Engineer: The target is the putative pre-16S rRNA nuclease: MRIMGLDVGAKTIGIAISDPLGLTAQGIETIHIDEEAGEFGLERIKELVEEYGVTEFVVGYPKNMNNTVGPRGEASEKYKKLLEETFNLPVTLWDERLTTMAAERMLIEADVSRKKRKKVIDKMAAVMILEGYLDSRSFR

The starting binder is: DIKLNIIKSMLEKNADAFQKLLDYLDARVTDKEIKKAVRQLKKLVKMMKKKLKAGDIDSVRNARMLNKIITAYFEIVLEEAAQ

Here is the predicted structure of the unmutated complex.
Amino acid sequence: MRIMGLDVGAKTIGIAISDPLGLTAQGIETIHIDEEAGEFGLERIKELVEEYGVTEFVVGYPKNMNNTVGPRGEASEKYKKLLEETFNLPVTLWDERLTTMAAERMLIEADVSRKKRKKVIDKMAAVMILEGYLDSRSFR
Amino acid sequence: DIKLNIIKSMLEKNADAFQKLLDYLDARVTDKEIKKAVRQLKKLVKMMKKKLKAGDIDSVRNARMLNKIITAYFEIVLEEAAQ
């Protein structure tokens, strides 16, 4: 009964998985892929789905600031279809721009350099996608 | 809301643990770059505690984000120190 969050890049996929209650996300690993060679990391994702009991996916949906979809957004759309075909489980695309902006502001307030802020944000990208999605499903 | 109370309690324990670890490191670390990172992490923990004290749902969500930021930055510091 867990949700997997994915940050799909050209050479890697960041993986986060929710706790069983859907309260928080934990970063699990980064899978190395080769999109041009057709290596999408599905065998490793299958192992994680089985290990954690994953029943749903959320995939980051990067858009340009003018709300258009570029090559990375198209790659996420392709990966959503691949996951649906492979696992027959629900897959949602999730816009990560607001959570990324919030994390950036917090790091600036703590006087973290731009270089370090990028490292932190890149490391937690899958977690931010998944937690944003979890919050959208919660009632208050 | 039972879920909100659970996550707030978890975050309060994590903030206390981060504070203890950072106080320990602050007293012992001599490397200039690591000392700087410890000070930045202490600022992030202070922000996290302030959000938890406020206690409203948006503040608790911000504290949850700060928990992840602090964890990720710790991991980066440890990776760099291992070199």

Analyst: Every structure and effect on binding here is predicted by computation rather than measured.

Engineer: What does M65L, in the binder's third helix, do?

Analyst: It leaves predicted affinity about the same. Methionine lies against target T99, A102, A103 and M106, and leucine covers that patch while also reaching M128. Binder I7 and A72 pick up target F139 and M124, respectively. Either hydrophobic side chain seems to fit, but only a mutant that comes out ahead replaces the parent sequence, so M65 stays.

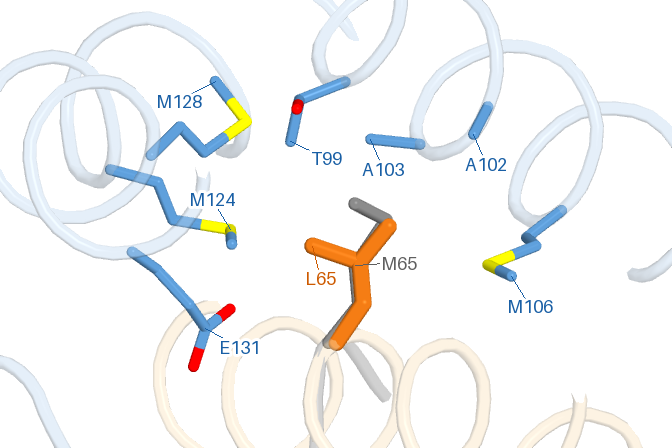
M65L is shown with the old side chain gray, the new one orange and target residues blue, including T99, A102, A103, M106 and M128. These views use one predicted model apiece and draw its polar contacts as dashes; some don't hold up in repeat predictions, and the text doesn't count them.

Engineer: And Q40N, in the binder's second helix?

Analyst: The prediction is a tie. Glutamine hydrogen-bonds to the backbone of target D111 and rests against V112. The shorter asparagine keeps only the V112 contact, while binder I7 gains target F139. That hydrogen bond appears dispensable.

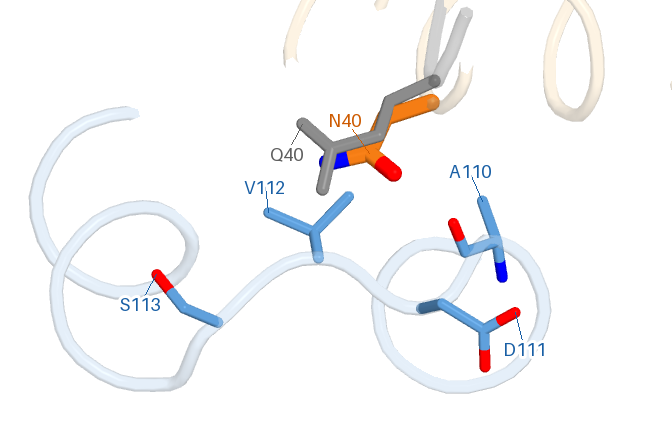
Q40N is shown beside target A110, D111 and V112.

Engineer: How does R64Y fare in the third helix?

Analyst: It is expected to reduce affinity. Arginine forms salt bridges with target E131 and D135 and a hydrogen bond to the backbone of L23. Tyrosine merely leans on E131, probably because a neutral ring cannot replace arginine's charge and hydrogen bonding at this acidic patch.

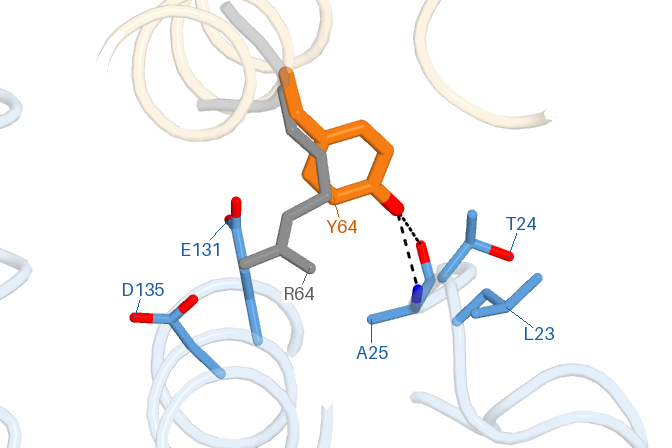
R64Y appears with target L23, E131 and D135.

Engineer: What about I69K, further along that helix?

Analyst: This mutant comes out far behind in the prediction. Isoleucine nestles among target A103, M106, L107 and M124, all nonpolar. With lysine, the binder cannot be placed reliably, so its new contacts are unknown. Burying a charge is the likely cost.

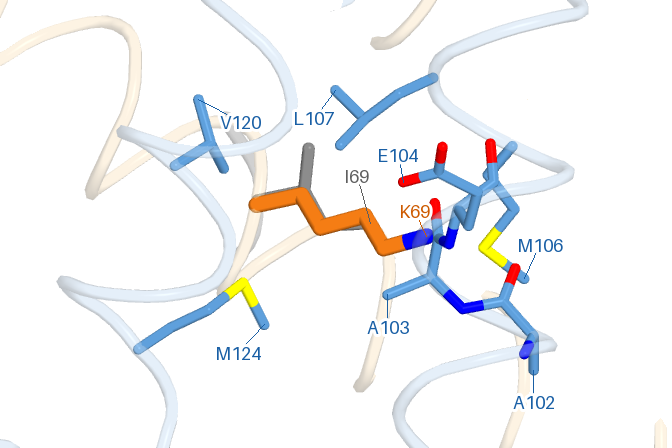
I69K is overlaid on the parent's pose, near target A103, M106, L107 and M124.

Engineer: What happens with I57K, early in the third helix?

Analyst: Expected affinity hardly moves. Isoleucine has no consistent contact with the target in this parent sequence, and lysine only grazes target F139. A position at the rim can presumably leave a charge in water.

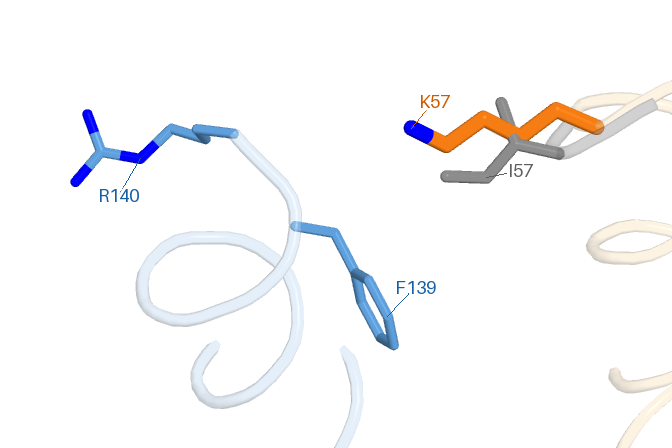
I57K is drawn with target F139 and R140.

Engineer: And I69E?

Analyst: A large drop in affinity is predicted. Isoleucine's fit against target A103, M106, L107 and M124 again gives way to an uncertain binding arrangement. Both charges fare badly, which suggests that this patch needs a nonpolar partner.

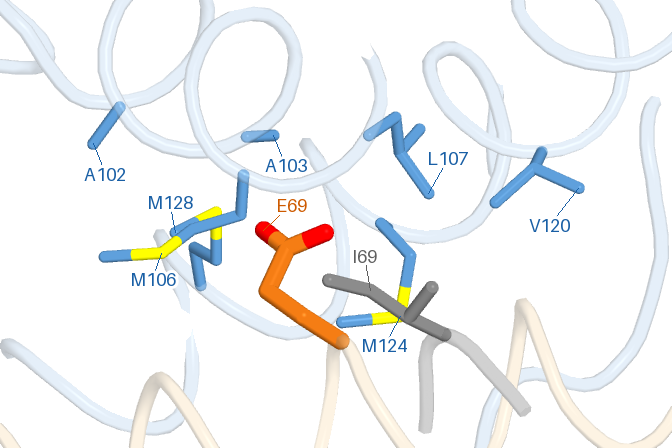
I69E is shown with target A103, M106, L107 and M124.

Engineer: Where does Q40L land?

Analyst: About level with the parent sequence in the prediction. Leucine gives up glutamine's backbone hydrogen bond to target D111 and its contact with V112, and just brushes A110 and D111. Binder M65 also loses target T99 and A102, and binder Y73 loses target V112. The contacts don't explain why these losses cost so little.

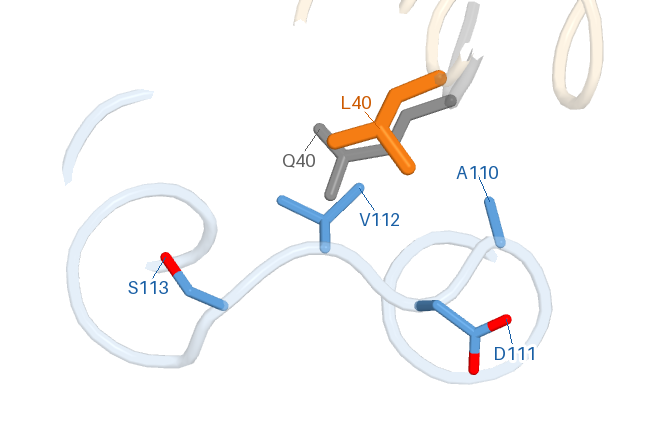
Q40L appears beside target A110, D111 and V112.

Engineer: And Q40F?

Analyst: That swap is expected to reduce affinity. Phenylalanine sits against target A110 and V112 without glutamine's hydrogen bond. Meanwhile, binder K43 and L44 lose target A110, and K43 loses its salt bridge to target D111. Since asparagine and leucine drop the hydrogen bond harmlessly, the likelier problem is the ring crowding out its neighbours.

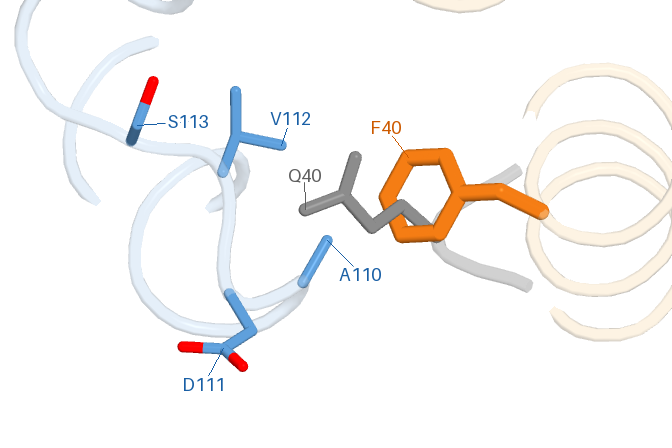
Q40F is drawn with target A110, D111 and V112.

Engineer: What does L66M do in the third helix?

Analyst: It makes no appreciable difference to modelled affinity. Both side chains offer a hydrophobic surface to target M106. Binder K43 adds a hydrogen bond to the backbone of target E109, without evident benefit.

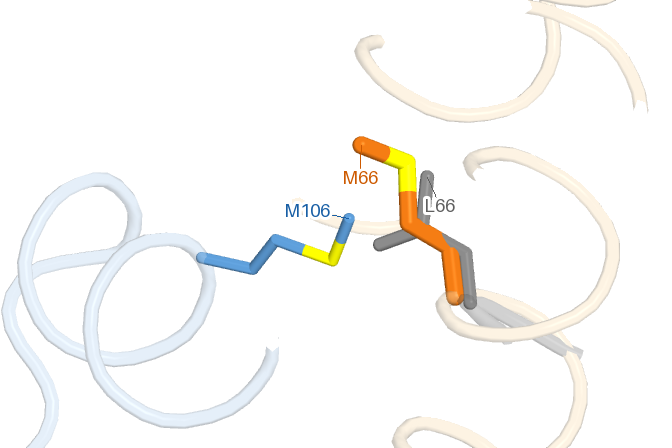
L66M is shown next to target M106.

Engineer: How about A72L, in the same helix?

Analyst: The mutant draws even in the prediction. Alanine touches target K123, and leucine extends to M124 as well. Binder M47 gains target A110, but binder E75 loses its packing and salt bridge with target K123. The gains and losses may cancel.

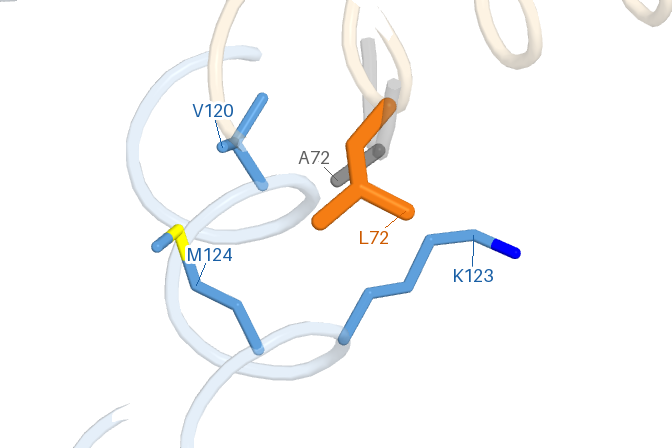
A72L appears with target V120, K123 and M124.

Engineer: And E79V, near that helix's end?

Analyst: Predicted affinity holds steady. Glutamate forms a salt bridge with target K123, whereas valine makes no lasting contact. The bridge may be expendable because binder E75 pairs with the same lysine.

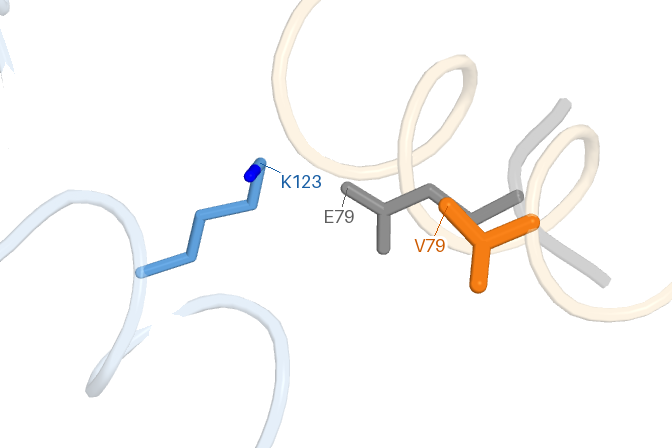
E79V is drawn beside target K123.

Engineer: What does I7P do in the binder's first helix?

Analyst: It comes out neither ahead nor behind in the prediction. Isoleucine only skims target L23, and proline has no stable target contact. Binder A72 gains target M124, while binder M65 loses target T99. Proline usually strains a helix, so this tie is no assurance about folding.

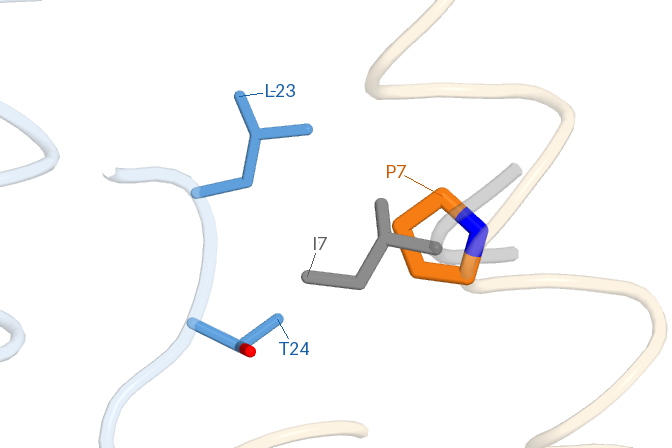
I7P is shown near target L23 and T24.

Engineer: What about K68S, in the middle of the third helix?

Analyst: It is expected to enhance affinity, and this mutant becomes the parent sequence. Lysine lies along target V127 and E131, forms a salt bridge with E131 and hydrogen-bonds to the backbone of A25. Serine simply hydrogen-bonds to E131. Those contacts alone don't explain the gain, though a small polar group may fit more easily here than a long charged one.

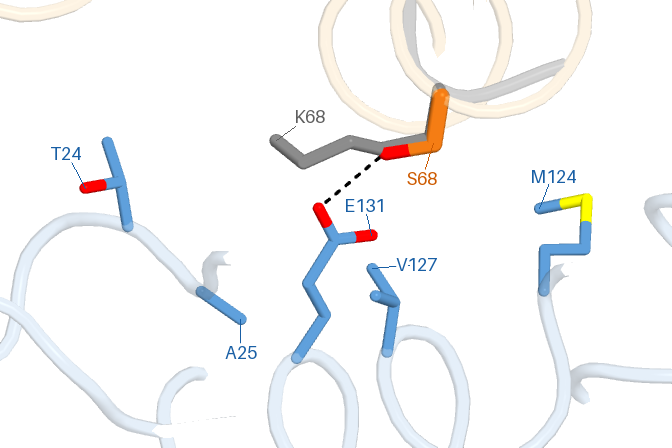
K68S appears with target A25, V127 and E131.

Engineer: How does K3F, in the first helix, compare with that parent sequence?

Analyst: The two are about equal in predicted affinity, so K3 stays. Lysine and phenylalanine both rest on target L23, and the ring finds no new partner. The hydrocarbon part of lysine may already supply enough packing.

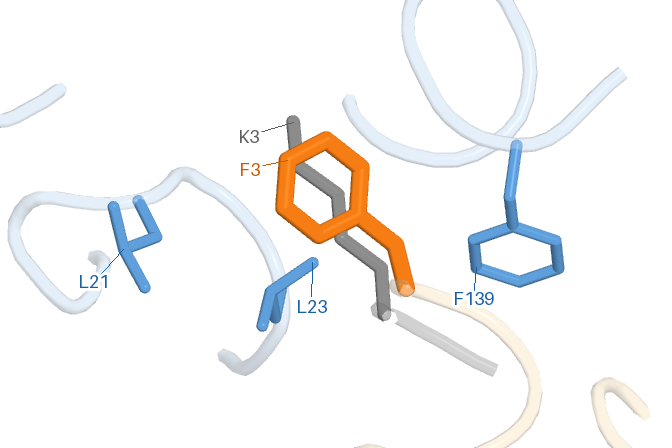
K3F is drawn with target L21, L23 and F139.

Engineer: And R61L, in the third helix?

Analyst: This swap comes out ahead in the prediction and joins K68S in the parent sequence. Arginine has a salt bridge to target D135 in the starting design, but with S68 present it only lies against D135 and F139. Leucine keeps both partners. It may suit the aromatic F139 better while avoiding the cost of shielding a charge from water.

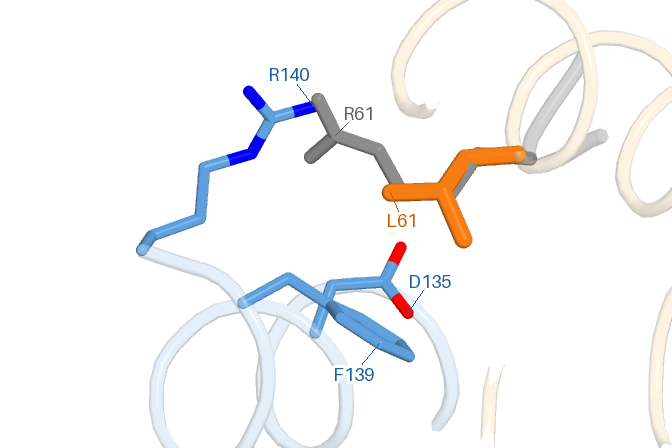
R61L is shown beside target D135, F139 and R140.

Engineer: What happens with E80M, near the binder's C-terminus?

Analyst: Little change in affinity is expected. Glutamate's salt bridges to target K116 and K119 disappear, leaving methionine in glancing contact with K116. Charge pairs at an interface's edge often contribute little because water competes for them, which may apply here.

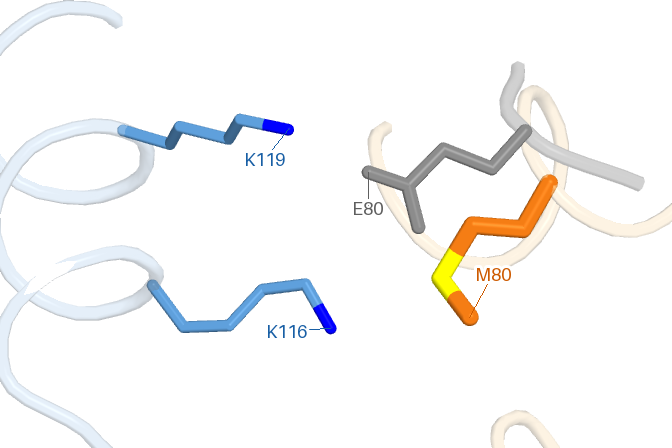
E80M appears with target K116 and K119.

Engineer: How does Y73D fare in the third helix?

Analyst: It falls behind in the prediction. Tyrosine presses against target K116 and V120. Aspartate still touches V120 and forms a salt bridge with K116, but binder E80 loses its own bridge to that lysine, which binder I76 now contacts. The new charge pair apparently cannot make up for the ring's broad surface.

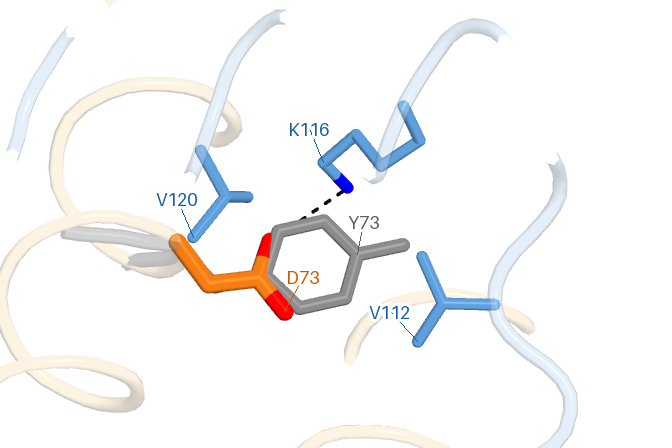
Y73D is drawn with target V112, K116 and V120.

Engineer: And K3W?

Analyst: Tryptophan is expected to reduce affinity. In the current parent sequence, binder K3 hydrogen-bonds to target S138 and the backbone of L21, and lies against L23 and F139. Tryptophan touches L21 and L23 without those bonds, while binder I6 loses target L23 and binder M10 loses target T24. The bulky ring may unseat the first helix. The neutral K3F result comes from an earlier parent sequence, where lysine has less to lose.

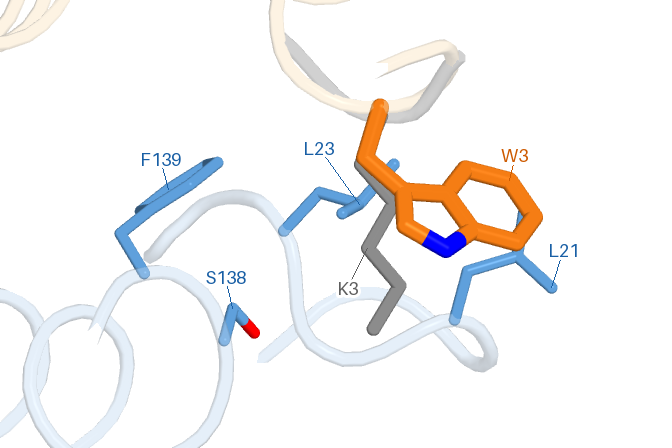
K3W is shown with target L21, L23, S138 and F139.

Engineer: Which design is best overall?

Analyst: K68S+R61L, which comes out far ahead of the start in the prediction and has a confidently modelled interface: DIKLNIIKSMLEKNADAFQKLLDYLDARVTDKEIKKAVRQLKKLVKMMKKKLKAGDIDSVLNARMLNSIITAYFEIVLEEAAQ

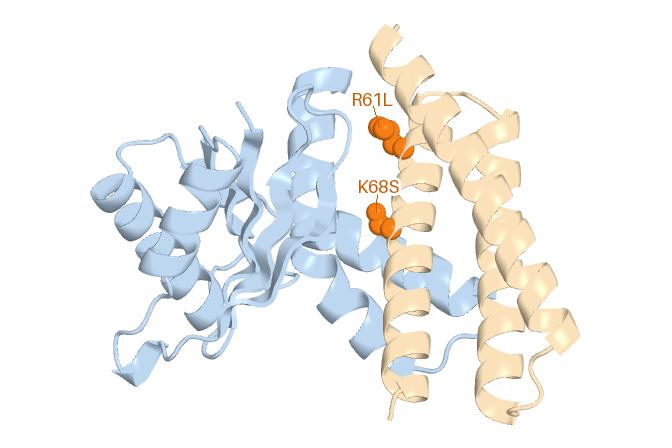
The whole final complex is shown with the target pale blue, the binder pale orange and the K68S+R61L side chains as orange spheres.

Engineer: What does this target want from a binder?

Analyst: The predictions favor a hydrophobic centre on the binder's third helix. Binder I69 meets target A103, M106, L107 and M124, supported by methionine or leucine at binder positions 65 and 66. Further along, they prefer tyrosine to aspartate at 73, against target K116 and V120.

Around target E131, D135 and F139, they favor arginine at binder position 64, a small polar serine at 68 and a nonpolar leucine at 61. An acidic patch therefore need not be faced with positive charge at every position.

On the flanks, the predictions favor keeping binder K3 for its hydrogen bonds and leaving room for binder K43 and L44 beside target A110 and D111. The salt bridges of binder E79 or E80 can be given up one residue at a time with little predicted effect. The swaps to avoid are either charge at 69 above all, then tyrosine at 64, aspartate at 73, phenylalanine at 40 and tryptophan at 3.